# Interface mutations in a minibinder against FlbD

The target is the bacterial flagellar protein FlbD.

Target sequence: MIMLTKFNSKTNKKGEFVLNAEIIESIEETPDTVVTLTNGKKLIVEEPMEEIVKRTIKYRRALHQN

Starting minibinder: QSLAEELKSALFLFIDRYPHILAPLGVDKEPIRRAESPSDALRVENILRRQILRQARRAAKKGDEAARRRYETLDTILQIFIQDVLEDQ

In silico complex, binder last:
């Protein structure tokens, strides 16, 4: 699980949420960061792509520390 | 607030959030102001999408992949703005 900040376009507000990194299919950036999930749902998040990648790697590394 | 007004608000917010990338397209806000129904607002969205995707195609023809991706992502963002309204319960 990684924490991200979703932009809600209807309210023009942002909120933190927790996402299963394993369901991220792709990340687009510029002019905003768009995350596409494996179910086709698309989210605008405040974090830049490099930060999301970093958090995903940290999550995967924690799963494999034995 | 009516569905038409929510869609219009989403279109205004989108335009106001991305002024630099939209400036070359010369986006006209008047069709948004005049929209009275959800169908009117969605027609305006379609026109704006065509403008954005035309810029992506122009960038692709020039081999400018960064610009192509930027406009394609902008189109995706517009779709998210509208879907957030349509899917909100």
């Amino acid at each position: 699980m990684i924490m991200l900040t979703k932009f809600n376009s209807k309210t023009n507000k942002k909120g933190e949420f927790v996402l299963n990194a394993e369901i991220i299919e792709s990340i687009e950036e510029t002019p905003d960061t768009v995350v596409t999930l494996t179910n086709g749902k698309k989210l605008i998040v405040e974090e830049p792509m490099e930060e999301i990648v970093k958090r995903t790697i940290k999550y995967r590394r924690a799963l494999h520390q034995n | 607030q009516s569905l038409a007004e929510e869609l219009k608000s989403a279109l205004f917010l989108f335009i106001d959030r991305y002024p630099h990338i939209l400036a070359p397209l010369g986006v006209d806000k008047e069709p948004i102001r005049r929209a009275e129904s959800p169908s009117d607002a969605l027609r305006v969205e379609n026109i704006l999408r065509r403008q954005i995707l035309r810029q992506a195609r122009r960038a692709a023809k020039k081999g400018d992949e960064a610009a192509r991706r930027r406009y394609e992502t902008l189109d995706t963002i517009l779709q998210i703005f509208i879907q957030d309204v349509l899917e909100d319960q």

All structures are computed, and each outcome comes from comparing predicted interfaces rather than from measurement.

## Helices 1 and 5 and the Tyr18 loop

The first mutant combines E6Q, L74R and T76S and comes out far behind the starting design in the prediction. Originally, binder Glu6 forms a salt bridge with target Lys10, while Leu74 and Thr76 of helix 5 rest against target Pro31 and Lys42. The mutant cannot be placed reliably, and no single change can be blamed.

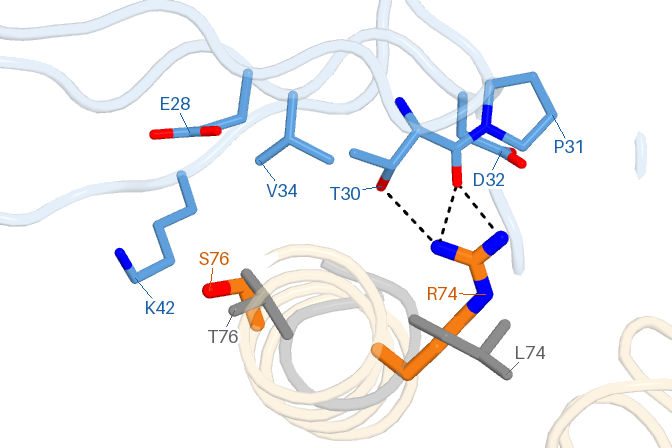
L74R and T76S near target Pro31 and Lys42, with old side chains in gray, new ones in orange and target residues in blue. Here and below, any dashes link polar atoms that lie close in one sampled model; the text goes by what most predictions agree on, which may be fewer bonds.

With L74F, I80V and F81V, the prediction falls far behind, leaving the binding mode uncertain. In the starting design, Leu74 meets target Pro31, Ile80 covers target Val34, Lys42 and Ile44, and Phe81 lies against target Phe7, Ser9 and Ile44. Two smaller valines may underfill this largely nonpolar patch, though the bulkier Phe74 could also contribute.

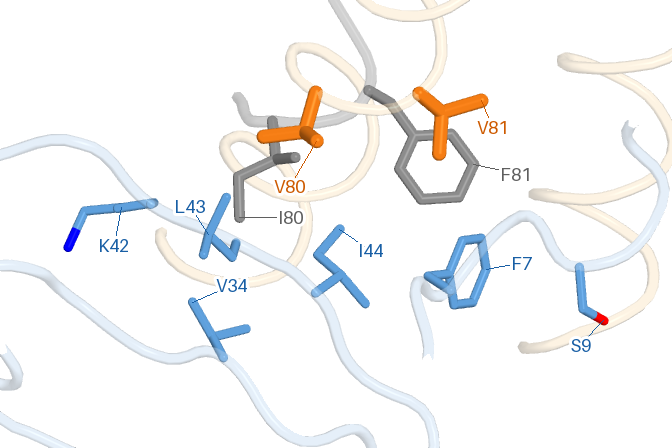
I80V and F81V beside target Phe7, Val34 and Ile44.

E6D, in helix 1, comes out ahead and becomes the current lead. The shorter acid keeps the salt bridge to target Lys10. Elsewhere, binder Ile80 reaches target Leu43 and binder Asp84 pairs with target Lys6, suggesting a small adjustment in how the binder sits.

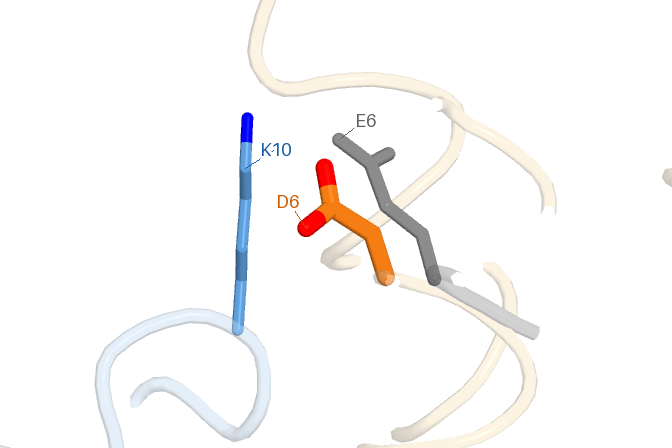
E6D next to target Lys10.

Pairing Y18F with D84T puts the mutant far behind the current lead. The binder's loop residue Tyr18 lies against target Pro31 and hydrogen-bonds to target Asp32, while Asp84 engages target Lys6 and the Ser9 backbone. Losing the hydroxyl, the charge or both may explain why no dependable complex emerges.

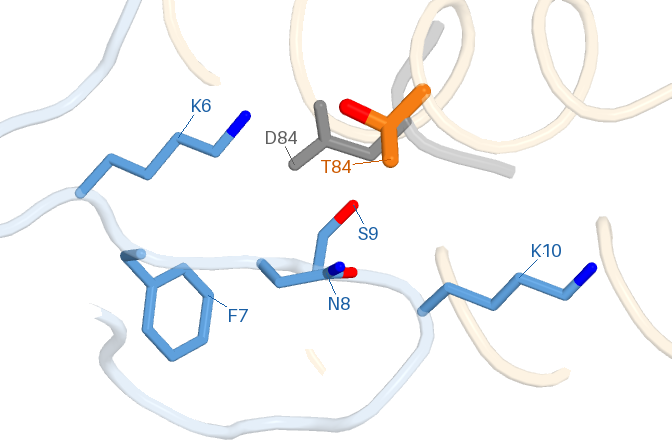
D84T near target Lys6, Asn8 and Ser9.

L13F, I21Q and L74K together also finish far behind. In the lead, Leu13 sits against target Ser9 and Asn12, while Leu74 and helix 2's Ile21 graze target Pro31. Added bulk at the first site or polar groups beside the proline could be responsible, but the predicted arrangement is too uncertain to tell.

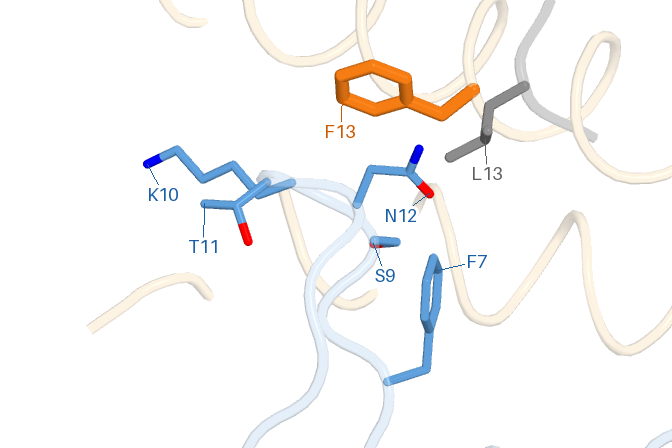
L13F near target Ser9 and Asn12.

The mutant carrying A10F, L74A and I77Y trails by a wide margin. Binder Ala10 and Leu74 only brush target Ser9 and Pro31, respectively, whereas Ile77 nestles among target Pro31, Asp32, Val34 and Ile44. A tyrosine may be too large there, although the effect is not isolated and the mutant's placement is unresolved.

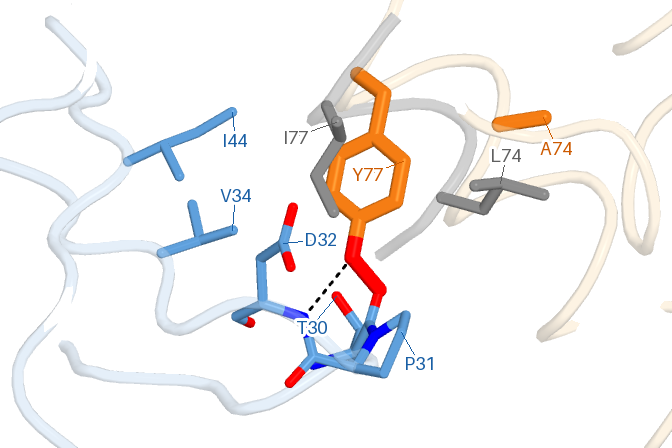
I77Y and L74A beside target Pro31, Asp32, Val34 and Ile44.

T76Q, I77L and I80S leave the design far behind, again without a trustworthy orientation. The original residues form a helix 5 surface spanning target Pro31, Val34, Lys42 and Ile44. Serine removes much of the hydrophobic side chain at 80 and leucine moves the branch at 77, so a poorer fit is plausible.

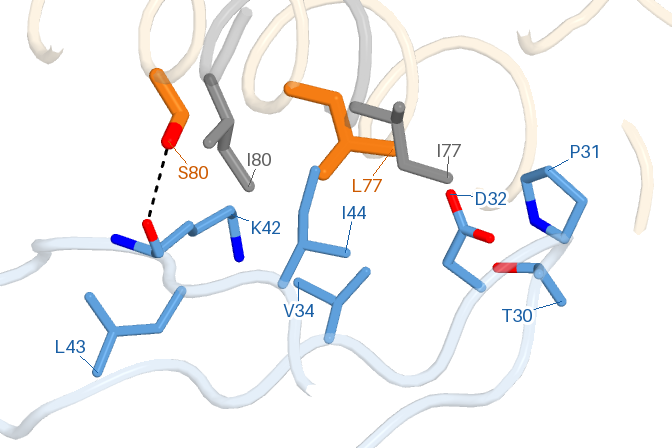
I77L and I80S facing target Pro31, Val34, Lys42 and Ile44.

The prediction places R70H with F81T well behind the lead. Binder Arg70 normally leans on target Thr30, and the Phe81 ring covers target Phe7, Ser9 and Ile44. Threonine probably cannot replace that ring, but the complex is poorly defined and the histidine may share the responsibility.

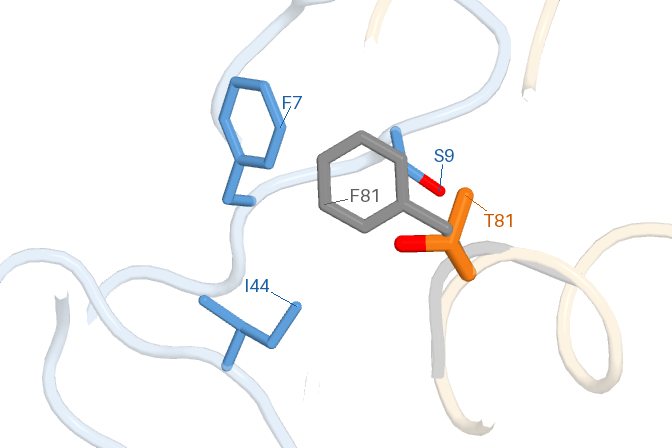
F81T opposite target Phe7, Ser9 and Ile44.

## The surface around target Thr30 and Pro31

S39K, A67E and T73N come out ahead, and all three enter the current lead. Binder Thr73 had hydrogen-bonded to target Glu28 and touched Thr30 and Pro31. Asn73 instead bonds to the backbone of target Thr30 and Asp32, a role suited to an amide that both donates and accepts hydrogen bonds. Positions 39 and 67 make no lasting target contact before or after, but the gain cannot be assigned to Asn73 alone.

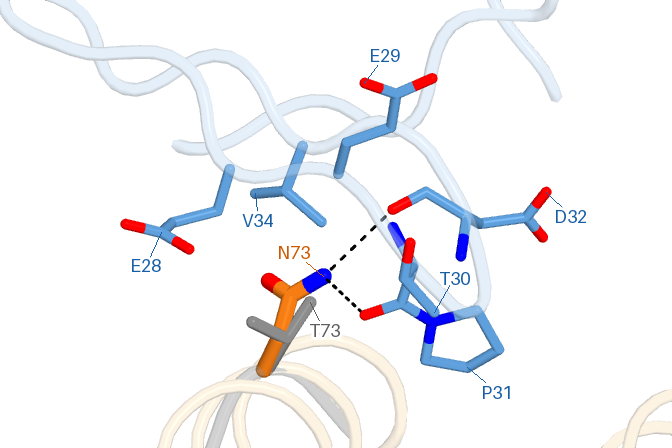
T73N beside target Glu28, Thr30 and Asp32.

I21V comes out level with the lead and is not adopted. Both side chains touch target Pro31, so the extra carbon of isoleucine appears to matter little.

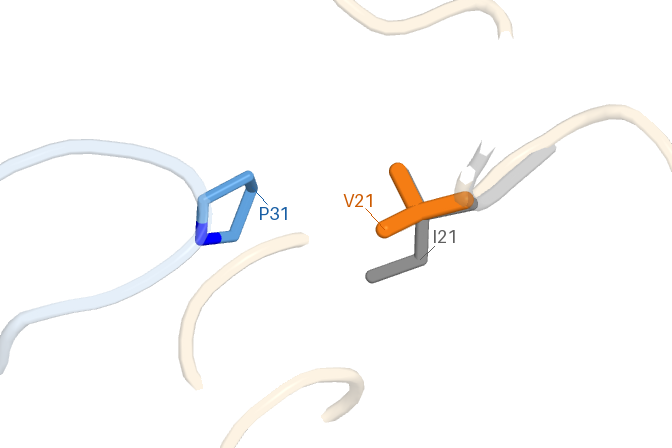
I21V next to target Pro31.

## The surface around target Phe7 and Lys10

Combining R17Y, F81T and D84H drops the design far behind, with no reliable docking. In the lead, helix 1's Arg17 rests on target Phe7 and forms salt bridges with target Asp32 and Glu46. Phe81 also covers Phe7, and Asp84 hydrogen-bonds to target Ser9. Charge pairing and nonpolar packing are altered together, so their effects cannot be separated.

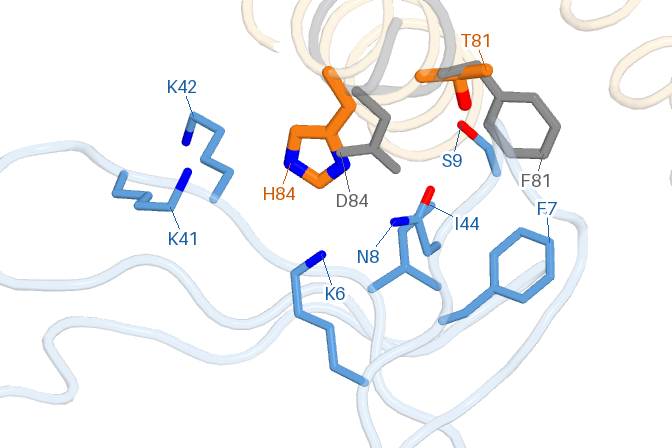
D84H and F81T, laid onto the earlier design's pose, near target Lys6, Phe7, Ser9 and Ile44.

Y18W with D84N likewise ends far behind. The mutations replace the tyrosine that hydrogen-bonds to target Asp32 and neutralize the aspartate that bonds to target Ser9. Either could matter, and the mutant's position is too doubtful to show its contacts.

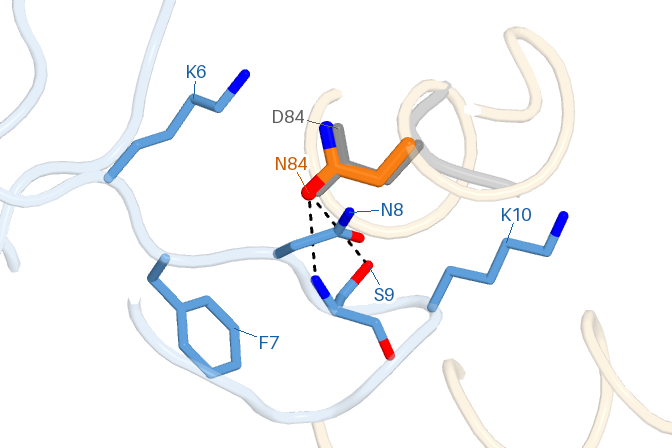
D84N near target Lys6, Asn8 and Ser9.

V85I and D88S move ahead in the prediction and are both carried into the current lead. These helix 5 positions still touch target Lys10, although Ser88 gives up the salt bridge made by Asp88. The larger isoleucine may fit better along the lysine's hydrocarbon chain, but neither mutation is tested alone. Binder Asp6, Asn73 and Asp84 gain contact with target Lys10, Glu28 and Asn8, respectively, while Asp84 loses its bond to the Ser9 side chain.

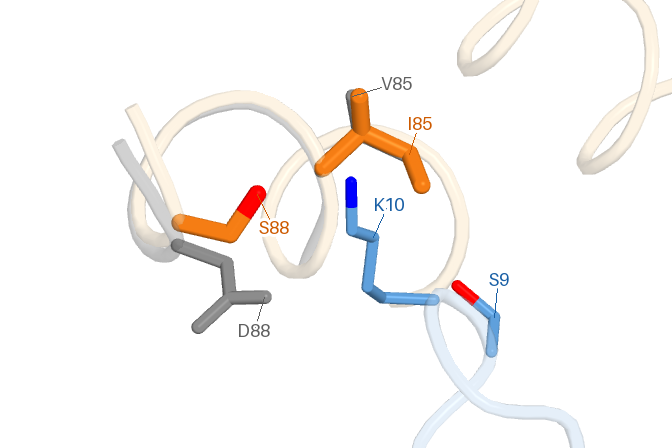
D88S and V85I beside target Ser9 and Lys10.

## Contacts from helix 1 and helix 5 across the site

Y18W on its own comes out far behind. Tryptophan still lies against target Pro31 and Asp32 but loses the hydrogen bond to Asp32. Neighboring binder Arg17 lets go of target Phe7 and Glu46, and Ile80 loses target Leu43. Tyrosine's size and hydroxyl therefore seem to help position the surrounding interface.

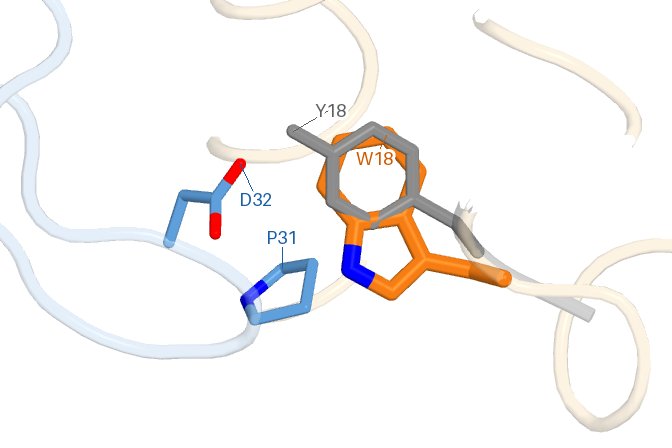
Y18W beside target Pro31 and Asp32.

For L74I, F81T and E87W, the prediction lands far behind and settles on no clear binding mode. The mutations reshape a contact with target Pro31, remove the ring over target Phe7 and Ile44, and eliminate the charge that pairs with target Lys41. Every mutant lacking Phe81 fares poorly, though each has other changes too.

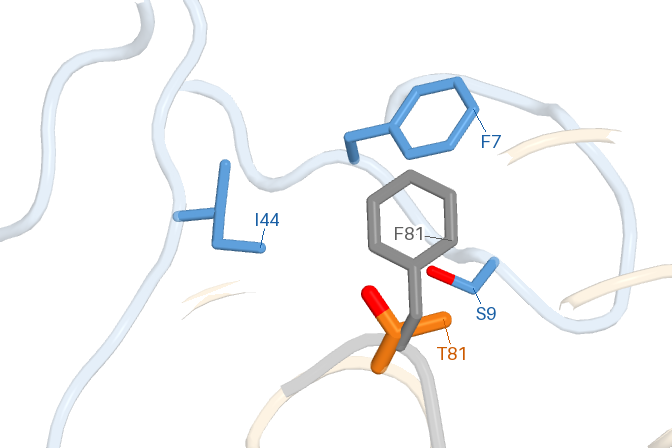
F81T near target Phe7, Ser9 and Ile44.

R17I finishes plainly behind the lead. Isoleucine only skims target Phe7 and cannot form arginine's salt bridges with target Asp32 and Glu46, and binder Asp6 also loses its packing against target Lys10. This acidic site apparently suits a long, positively charged side chain.

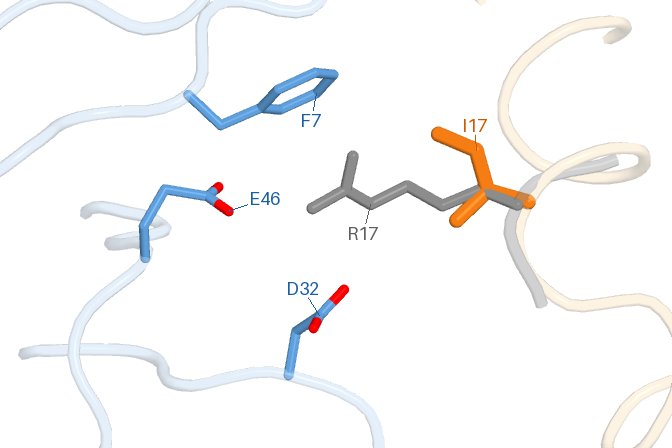
R17I facing target Phe7, Asp32 and Glu46.

L13H falls far behind in the prediction. Leucine rests against target Asn12, whereas histidine makes only slight contact with target Ser9. Binder Asn73 and Asp84 gain hydrogen bonds to the target's Glu29 backbone and Ser9, but Asp6, Ile80 and Asp84 lose packing against target Lys10, Leu43 and Asn8, respectively. The polar ring may unsettle the fit more than the new bonds can offset.

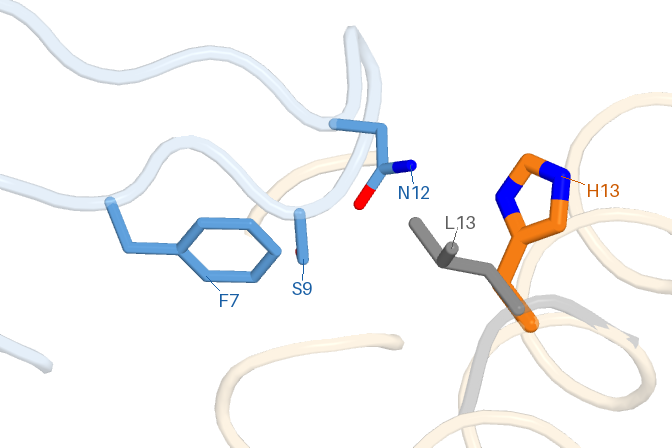
L13H near target Phe7, Ser9 and Asn12.

I77M with I85Y comes out far behind and yields no credible placement. The lead's Ile77 fits among target Pro31, Asp32, Val34 and Ile44, and Ile85 lies along target Lys10. A flexible methionine or a bulky tyrosine may fit less well than these compact, branched residues.

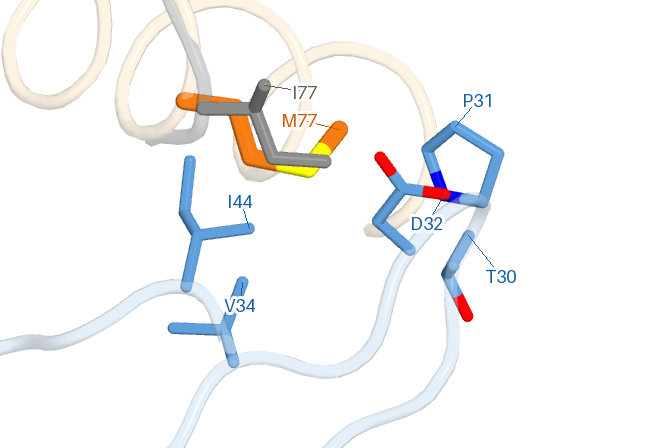
I77M among target Pro31, Asp32, Val34 and Ile44.

## The whole interface

The best design carries E6D, S39K, A67E, T73N, V85I and D88S. It comes out far ahead of the starting design, with a confidently predicted interface.

Final sequence: QSLAEDLKSALFLFIDRYPHILAPLGVDKEPIRRAESPKDALRVENILRRQILRQARRAAKKGDEAERRRYENLDTILQIFIQDILESQ

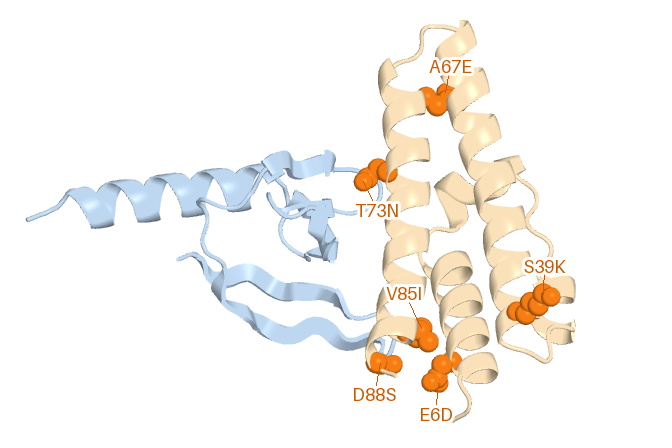
The final complex, with the target in pale blue, the binder in pale orange and side chains that differ from the start as orange spheres.

The predictions favor a nonpolar face on helix 5, with Ile77, Ile80 and Phe81 covering target Val34, Ile44 and Phe7, and Leu74 against target Pro31. Replacements here all fare poorly, although only in combination. Single mutations give firmer support for a positive Arg17 at target Asp32 and Glu46, a hydrogen-bonding Tyr18 at Asp32, a nonpolar Leu13 by target Asn12 and a short acid, Asp6, at target Lys10. Position 21 accepts isoleucine or valine.

Around this center, the best model has Asn73 bonding to the target backbone, and Arg69, Asp84 and Glu87 pairing with target Glu28, Lys6 and Lys41, respectively. Ile85 and Ser88 flank target Lys10, where a salt bridge from position 88 appears dispensable. The predictions argue against tryptophan at 18, histidine at 13 and isoleucine at 17, and more tentatively against shrinking, enlarging or adding polarity to the helix 5 hydrophobic face.